Client: The target is a DUF4469 domain-containing protein from Planctomycetaceae.

Target sequence: MYSYDVKVLPENTSLWGGAGITKPISGNALLICRNDELGVPLNLFTQNRDDLEIPFGTLAPGETYIFRLNEITLVGAKTTDDVSDSVVRCTIVCPQSS

Starting minibinder: DNHPFPLSVEALSEEKNFQKFAQMLRDHLPNPKAAERYIKSLRKIVFKPASKKQKKKSFRKFIRKNRKDKHIVMIVEAILESMN

Modelled complex:
């Protein structure tokens, strides 16, 4: 399956990378994420090779962001309120065949 | 299975893959009228019988025409990168 949904919680929720252990993908792979229109605003982060959590910005309901995955080991999100969750639809695209 | 979407001209030239790509654009792009316009334009580039060099030129022209939409530009730039 090329697309998948992630239920983003008030705590750090991985959009890609799983348990925070994955190698960087070459520079033309993309993670395409859209926050559901009925969701809540999200805070986005990446982790690089040194496992530093790097704040990236926010993702409003219905908004799309595209991550280039060349130096990133994990992409994560949290809801901005401490009680809500939100569904994010993710797709990974790769210029090389799978 | 969580395989990456194949984003190459060869993969996209198969109808089933192009339809999945089109649906991904509809799912993720915020402007649905723009998404349909991009799908039509990109279909023409992918399925037209032309050399790899001519298709690269057409993708670059597409990027320049649509340069204000960063989402579609990033996606099509990835297609170009696959065409080394």
């Amino acid at each position: 399956m090329y697309s998948y949904d992630v239920k983003v919680l008030p705590e750090n929720t991985s959009l890609w990378g799983g348990a925070g252990i994955t190698k960087p993908i070459s520079g033309n792979a993309l993670l395409i994420c859209r926050n559901d229109e009925l969701g809540v605003p999200l805070n986005l982060f990446t982790q690089n090779r040194d496992d530093l959590e790097i704040p990236f910005g926010t993702l409003a309901p219905g908004e799309t962001y595209i991550f280039r995955l060349n130096e990133i080991t994990l992409v994560g999100a949290k809801t901005t309120d401490d009680v809500s969750d939100s569904v994010v639809r993710c797709t990974i695209v790769c210029p090389q065949s799978s | 299975d969580n395989h990456p979407f194949p984003l190459s001209v060869e993969a996209l030239s198969e109808e089933k893959n192009f339809q999945k790509f089109a649906q991904m654009l509809r799912d993720h792009l915020p402007n649905p009228k723009a998404a349909e316009r991009y799908i039509k334009s990109l279909r023409k580039i992918v399925f037209k019988p032309a050399s790899k060099k001519q298709k690269k030129k057409s993708f670059r022209k597409f990027i320049r025409k649509n340069r204000k939409d960063k989402h579609i530009v990033m996606i099509v730039e990835a297609i170009l990168e696959s065409m080394n």

Consultant: All structures and effects on binding here are model predictions, and experiments might show something different.

Client: What do the binder mutations H3I and M24G do? Loop residue H3 grazes target M1 and Y2, while M24, in helix 2, packs against target I32 and T91.

Consultant: They bring a large predicted loss, with no dependable binding pose. Glycine probably strips away nonpolar packing and loosens the helix, though H3I may contribute. The starting design remains the reference, our best so far.

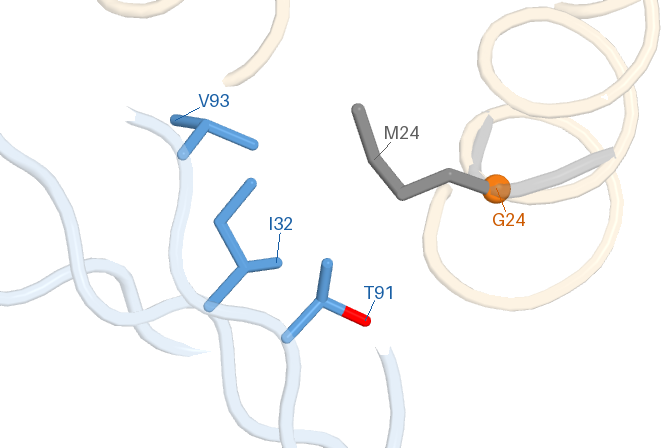
M24G overlaid on the earlier pose near target I32, T91 and V93, with the old side chain gray, the new orange and target residues blue. Here and below, any dashes link polar atoms that lie close in one sampled model; a bond that most other predictions lack is treated as absent in the text.

Client: What about A11V and A78W? A11, in helix 1, has no lasting target contact; A78, in helix 5, touches target L30.

Consultant: This variant comes out ahead and becomes the reference, carrying both mutations forward. W78 spreads across target N28, A29, L30, R68 and V93, plausibly covering surface alanine cannot reach. V11 still has no stable partner. The pose also shifts, moving binder F5 from target Y2, I92 and V93 to M1.

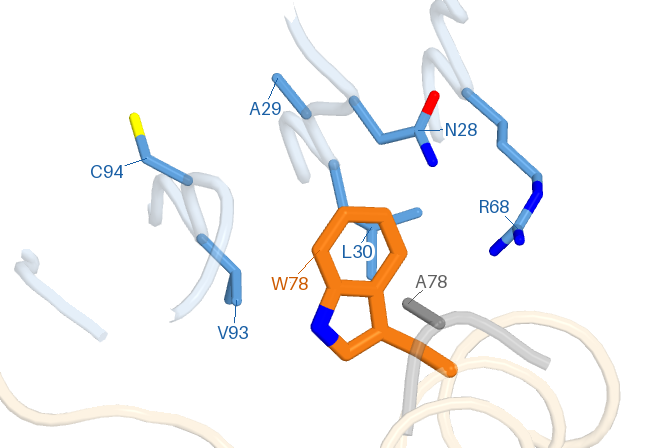
A78W beside target N28, A29, L30, R68 and V93.

Client: And D27Y with H71Y? D27, in helix 2, makes a backbone hydrogen bond with target R34. H71, in helix 5, rests on target T64 and I66 and hydrogen-bonds to the T64 backbone.

Consultant: The pair is predicted to impair binding severely, and placement becomes uncertain. Either tyrosine could be too bulky, or the lost negative charge could matter near the target's arginines.

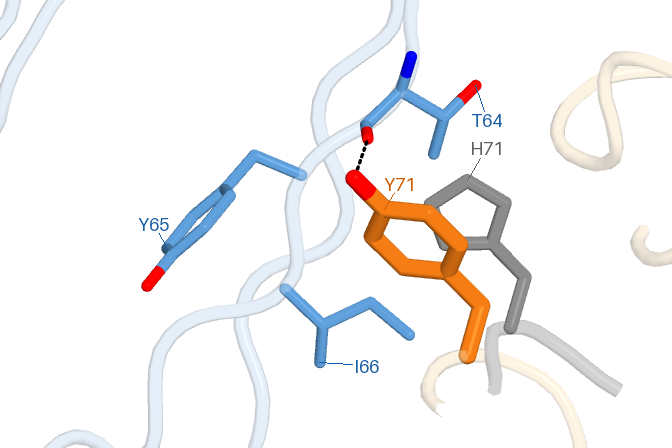
H71Y beside target T64, Y65 and I66.

Client: How do W78A and S82Q fare? W78 covers the patch around target L30; S82, further along helix 5, has no persistent contact.

Consultant: They fall far behind in the prediction. A78 only brushes target L30. Q82 reaches target P95 and Q96, and binder E77 forms a salt bridge with target R68, but these apparently cannot replace the ring's coverage. Q82 may also carry its own cost.

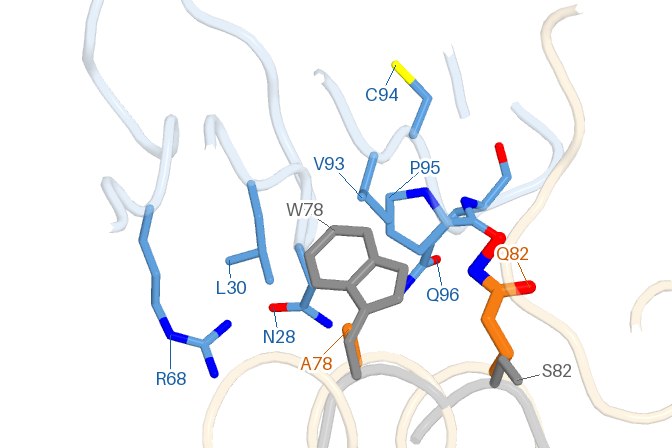
W78A and S82Q near target L30, R68, V93, P95 and Q96.

Client: What happens with P4G and E81A? Loop residue P4 lightly touches target M1 and Y2, and E81, in helix 5, forms a salt bridge with target R68.

Consultant: Predicted binding is essentially unchanged, so the reference stays. G4 keeps the light contact, while the salt bridge and binder W78's packing against target R68 disappear. That charge pair seems dispensable, perhaps because water competes for it.

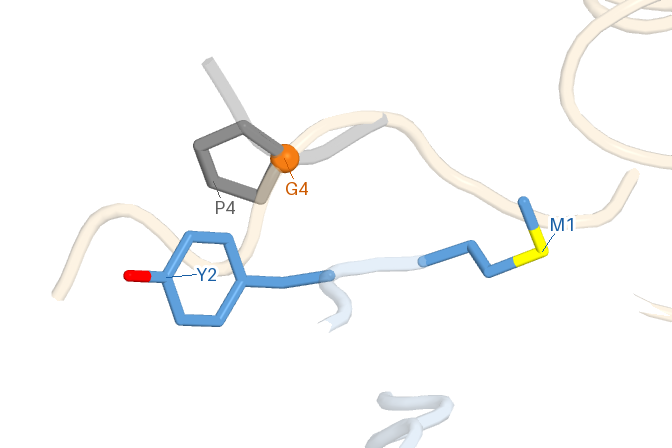
P4G beside target M1 and Y2.

Client: How about F5Y and L7I in the N-terminal loop? F5 packs against target M1 and shares a backbone hydrogen bond with it; L7 lies against target V93.

Consultant: The predicted effect is negative. Y5 preserves the M1 contacts, and I7 touches both target M1 and V93. These contacts don't explain the loss.

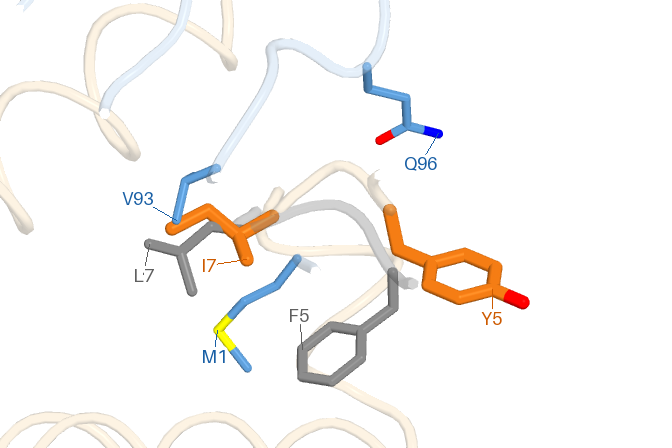
L7I and F5Y near target M1, V93 and Q96.

Client: What of F5L with M24N? In the reference both residues contact target M1, and M24 also sits on target I32 and T91.

Consultant: That is computed to be highly unfavorable, with no clear docking arrangement. Short, polar asparagine is probably a poor substitute for methionine against target I32, although losing the F5 ring could also matter.

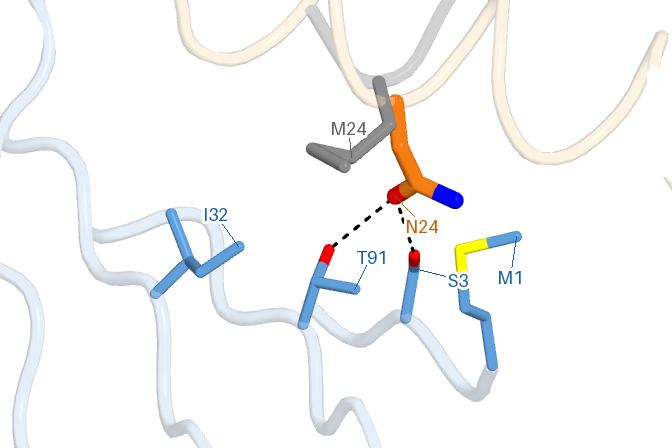
M24N near target M1, S3, I32 and T91.

Client: And F21N with P30T? F21, in helix 2, skims target M1, while loop residue P30 skims target R34 and T64.

Consultant: The variant lands far behind in the prediction and has no trustworthy pose. Such faint contacts hardly account for that. Possibly F21 supports the binder's own fold, which a small polar residue would weaken.

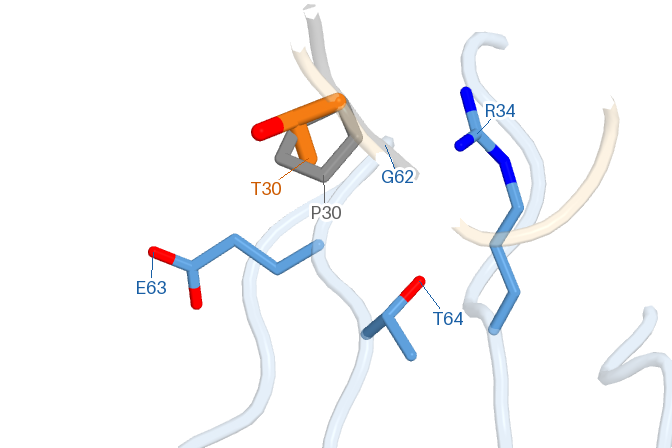
P30T beside target R34, G62, E63 and T64.

Client: What do L29Q and I75V do? Loop residue L29 makes a backbone hydrogen bond with target R34; I75, in helix 5, packs against target I32 and I66.

Consultant: There is a steep predicted loss, and the binder's position is unresolved. Valine may fall short of the two target isoleucines. Glutamine can keep a backbone bond, so any harm from it more likely involves losing leucine's hydrophobic bulk.

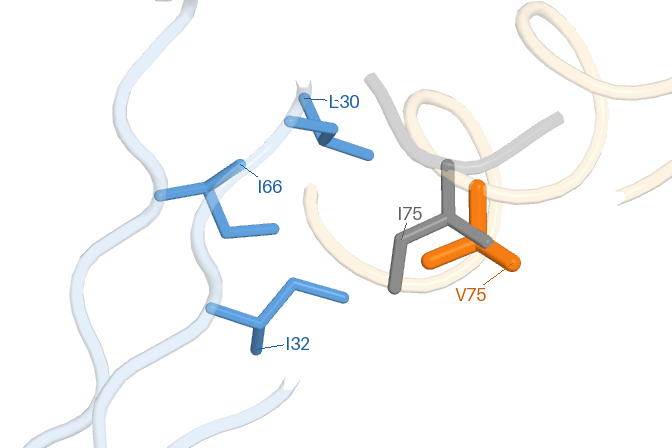
I75V near target L30, I32 and I66.

Client: How does M24Y with E81Y compare? M24 contacts target M1, I32 and T91, and E81 pairs with target R68.

Consultant: It is predicted to impair binding greatly, leaving no convincing pose. The earlier E81A variant suggests the salt bridge is expendable, so suspicion falls on tyrosine's bulk. Variants with glycine, asparagine or tyrosine at 24 all fare badly, suggesting a need for flexible, nonpolar methionine, though each includes another mutation.

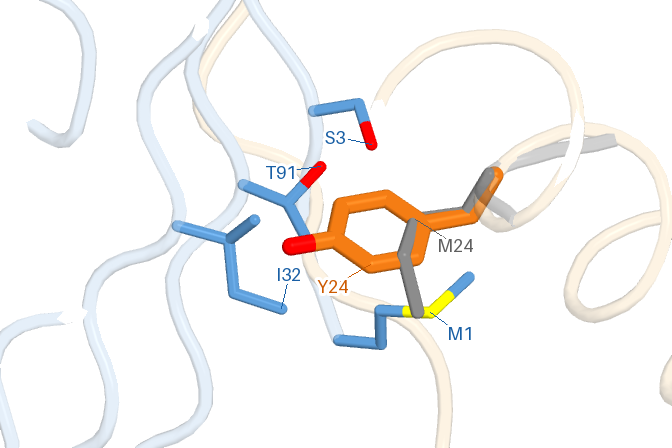
M24Y overlaid on the earlier pose near target M1, S3, I32 and T91.

Client: What about P30Q and W78F? P30 only grazes target R34 and T64; W78 covers target N28, A29, L30, R68 and V93.

Consultant: Together they give a large predicted gain, and both enter the new reference. Q30 packs against target E63 and T64 and hydrogen-bonds to the T64 backbone. F78 gives up target R68 but adds C94 and P95, so the smaller ring may fit this largely nonpolar patch better. Binder F5 regains target Y2 and its backbone bond with target I92. Neither mutation can take sole credit.

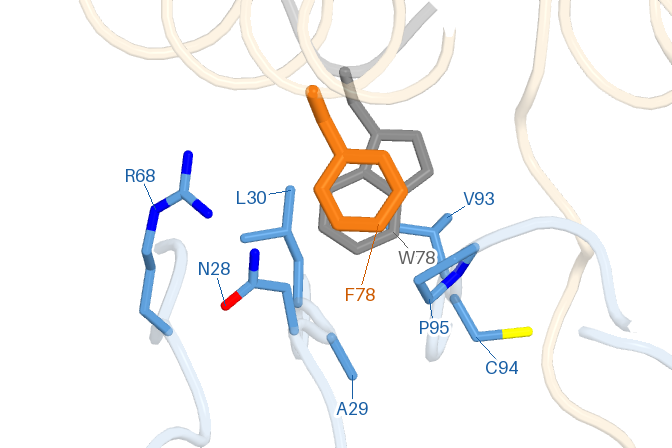
W78F among target N28, A29, L30, V93, C94 and P95.

Client: And H3F with H28Y? H3 shares a backbone hydrogen bond with target M1. H28, in helix 2, nestles among target I32, C33, R89, C90 and T91, hydrogen-bonding to T91 and, through a backbone bond, T64.

Consultant: The prediction is about level, so the reference stands. Y28 keeps those contacts and adds target R34 and hydrogen bonds to the C90 and T91 backbone. However, F3 loses its M1 bond, binder K20 leaves target Y2, and binder M24 leaves target T91. Gains and losses may cancel.

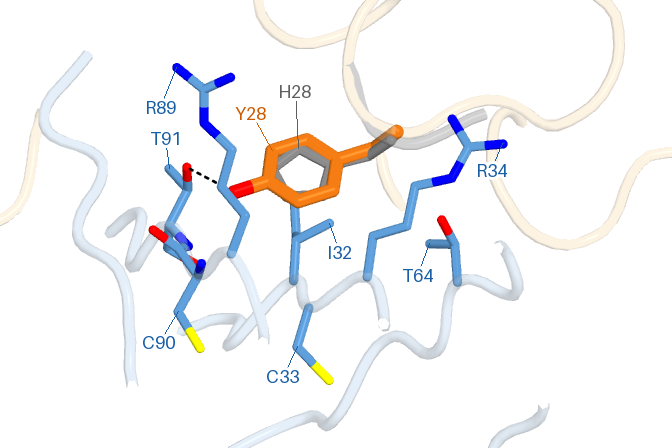
H28Y among target I32, R34, T64, R89, C90 and T91.

Client: What follows from F5R and H71R? F5 packs against target Y2 and pairs its backbone with target I92 and C94. H71 contacts target T64 and I66.

Consultant: The predicted effect is strongly negative. R71 retains histidine's contacts, including the bond to the T64 backbone, but R5 trades the old contacts for a backbone bond with target M1. A displaced loop is the likelier cause, though added positive charge near the target's arginines could hurt too.

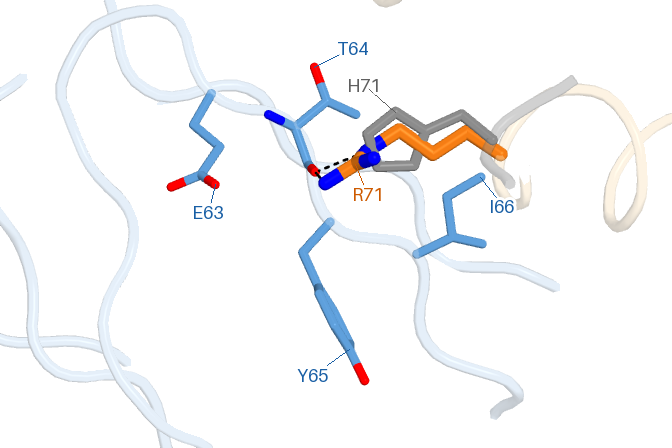
H71R beside target T64, Y65 and I66.

Client: How do Q30P and M74E fare? Q30 holds target E63 and T64, and M74, in helix 5, leans on target I66.

Consultant: They come out behind in the prediction. P30 loses the hydrogen bond and just brushes target R34 and G62. E74 gains a salt bridge with target R68 but still lies against I66, where a charge is probably less welcome than methionine.

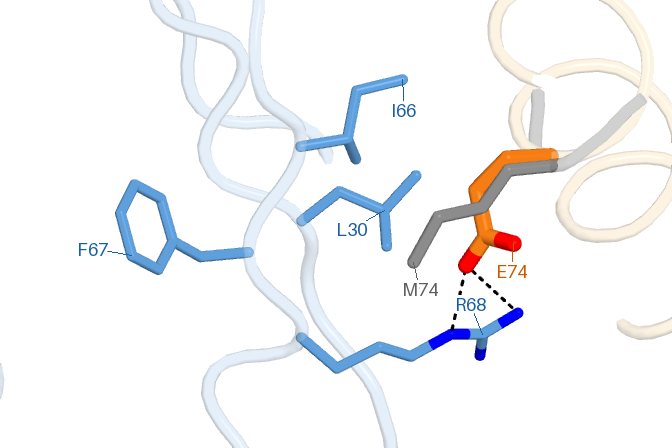
M74E near target L30, I66 and R68.

Client: Suppose Q30P comes with H71L instead? Both original residues hydrogen-bond to the backbone of target T64, and H71 also packs against target T64 and I66.

Consultant: There is no appreciable predicted change, and the reference holds. Both bonds vanish, while L71 keeps the packing. Either those bonds matter little or leucine's hydrophobic contact compensates. This also points toward M74E in the previous loss.

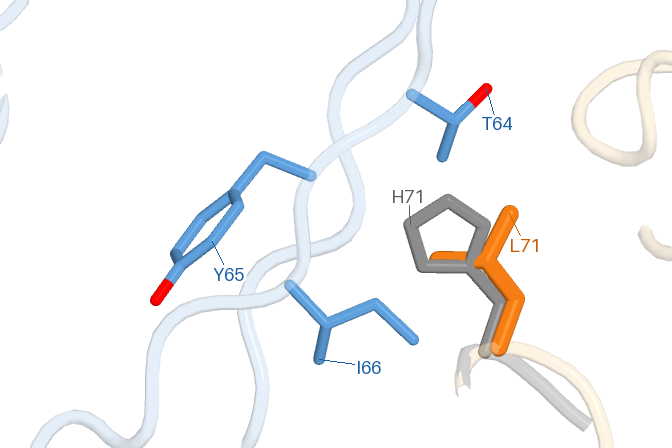
H71L beside target T64, Y65 and I66.

Client: What about S8D and K20N? Loop residue S8 hydrogen-bonds to target Q96; K20, in helix 2, packs against target Y2.

Consultant: The combination is computed to be unfavorable. D8 has no lasting partner, N20 merely grazes target M1, and binder F5 again slips from target Y2 and I92 to M1. The old side chains may help hold that loop in place.

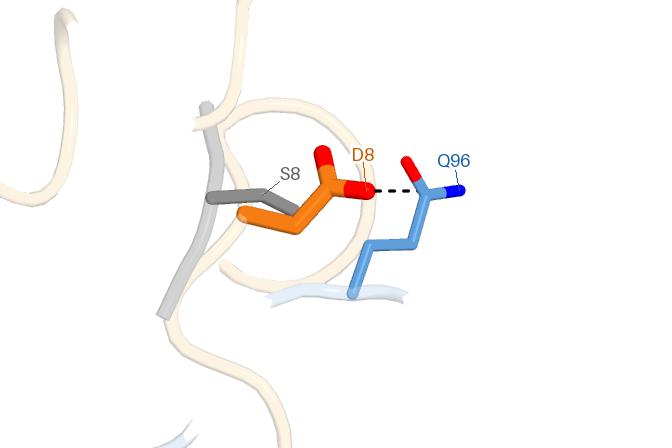
S8D beside target Q96.

Client: And V11F with D27E? V11 now touches target Q96. D27 has its backbone bond with target R34, plus packing and a salt bridge with target R89.

Consultant: Predicted binding hardly moves, so neither is kept. E27 preserves those interactions and adds a hydrogen bond to target S3, while binder H28 loses its packing on target T91. F11 only skims target Y2 and Q96. Either acid seems to suit R89.

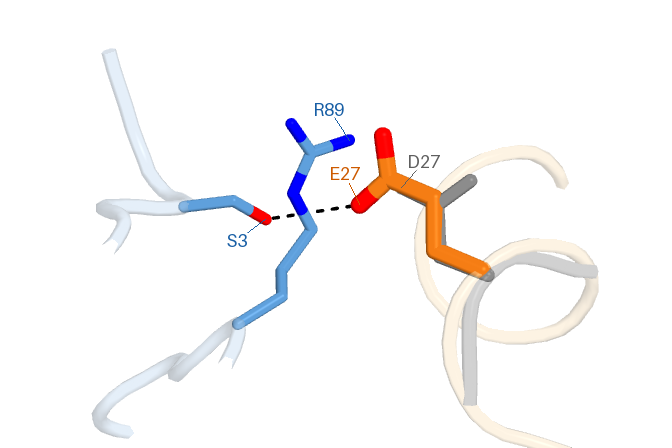
D27E beside target S3 and R89.

Client: Which design is best overall?

Consultant: The reference carrying A11V, P30Q and A78F, which is far ahead of the start in the prediction.

Its sequence: DNHPFPLSVEVLSEEKNFQKFAQMLRDHLQNPKAAERYIKSLRKIVFKPASKKQKKKSFRKFIRKNRKDKHIVMIVEFILESMN

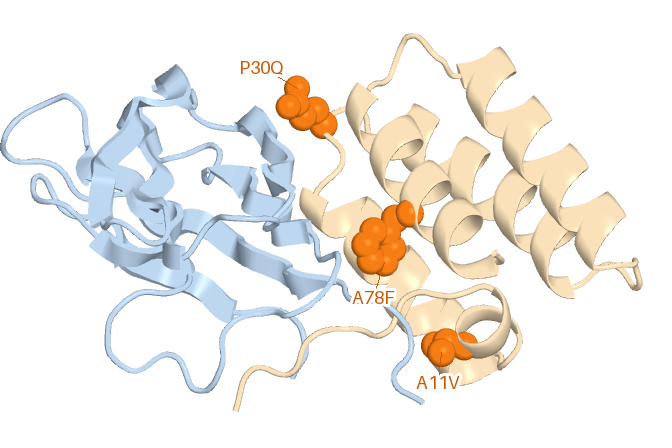
The final complex, with the target pale blue, the binder pale orange and side chains that differ from the start as orange spheres.

Client: What does this target want from a binder?

Consultant: The predictions favor an aromatic at binder position 78, best seen with phenylalanine, over target L30, V93 and P95. They favor nonpolar M24, M74 and I75 against target I32 and I66, and an N-terminal loop whose F5 and L7 pair their backbones with target I92 and C94, with S8 and K20 nearby.

Position 28 suits histidine or tyrosine beside target T91, and 27 an acid facing target R89. Q30 with H71 serves target T64, although proline with leucine does about as well. The E81 salt bridge looks optional.

Since the mutations come in pairs, individual blame is tentative. Still, the predictions argue against replacing M24 or F5, shrinking 75 or 78, charging 74, putting tyrosines at both 27 and 71, or making F21 and L29 polar.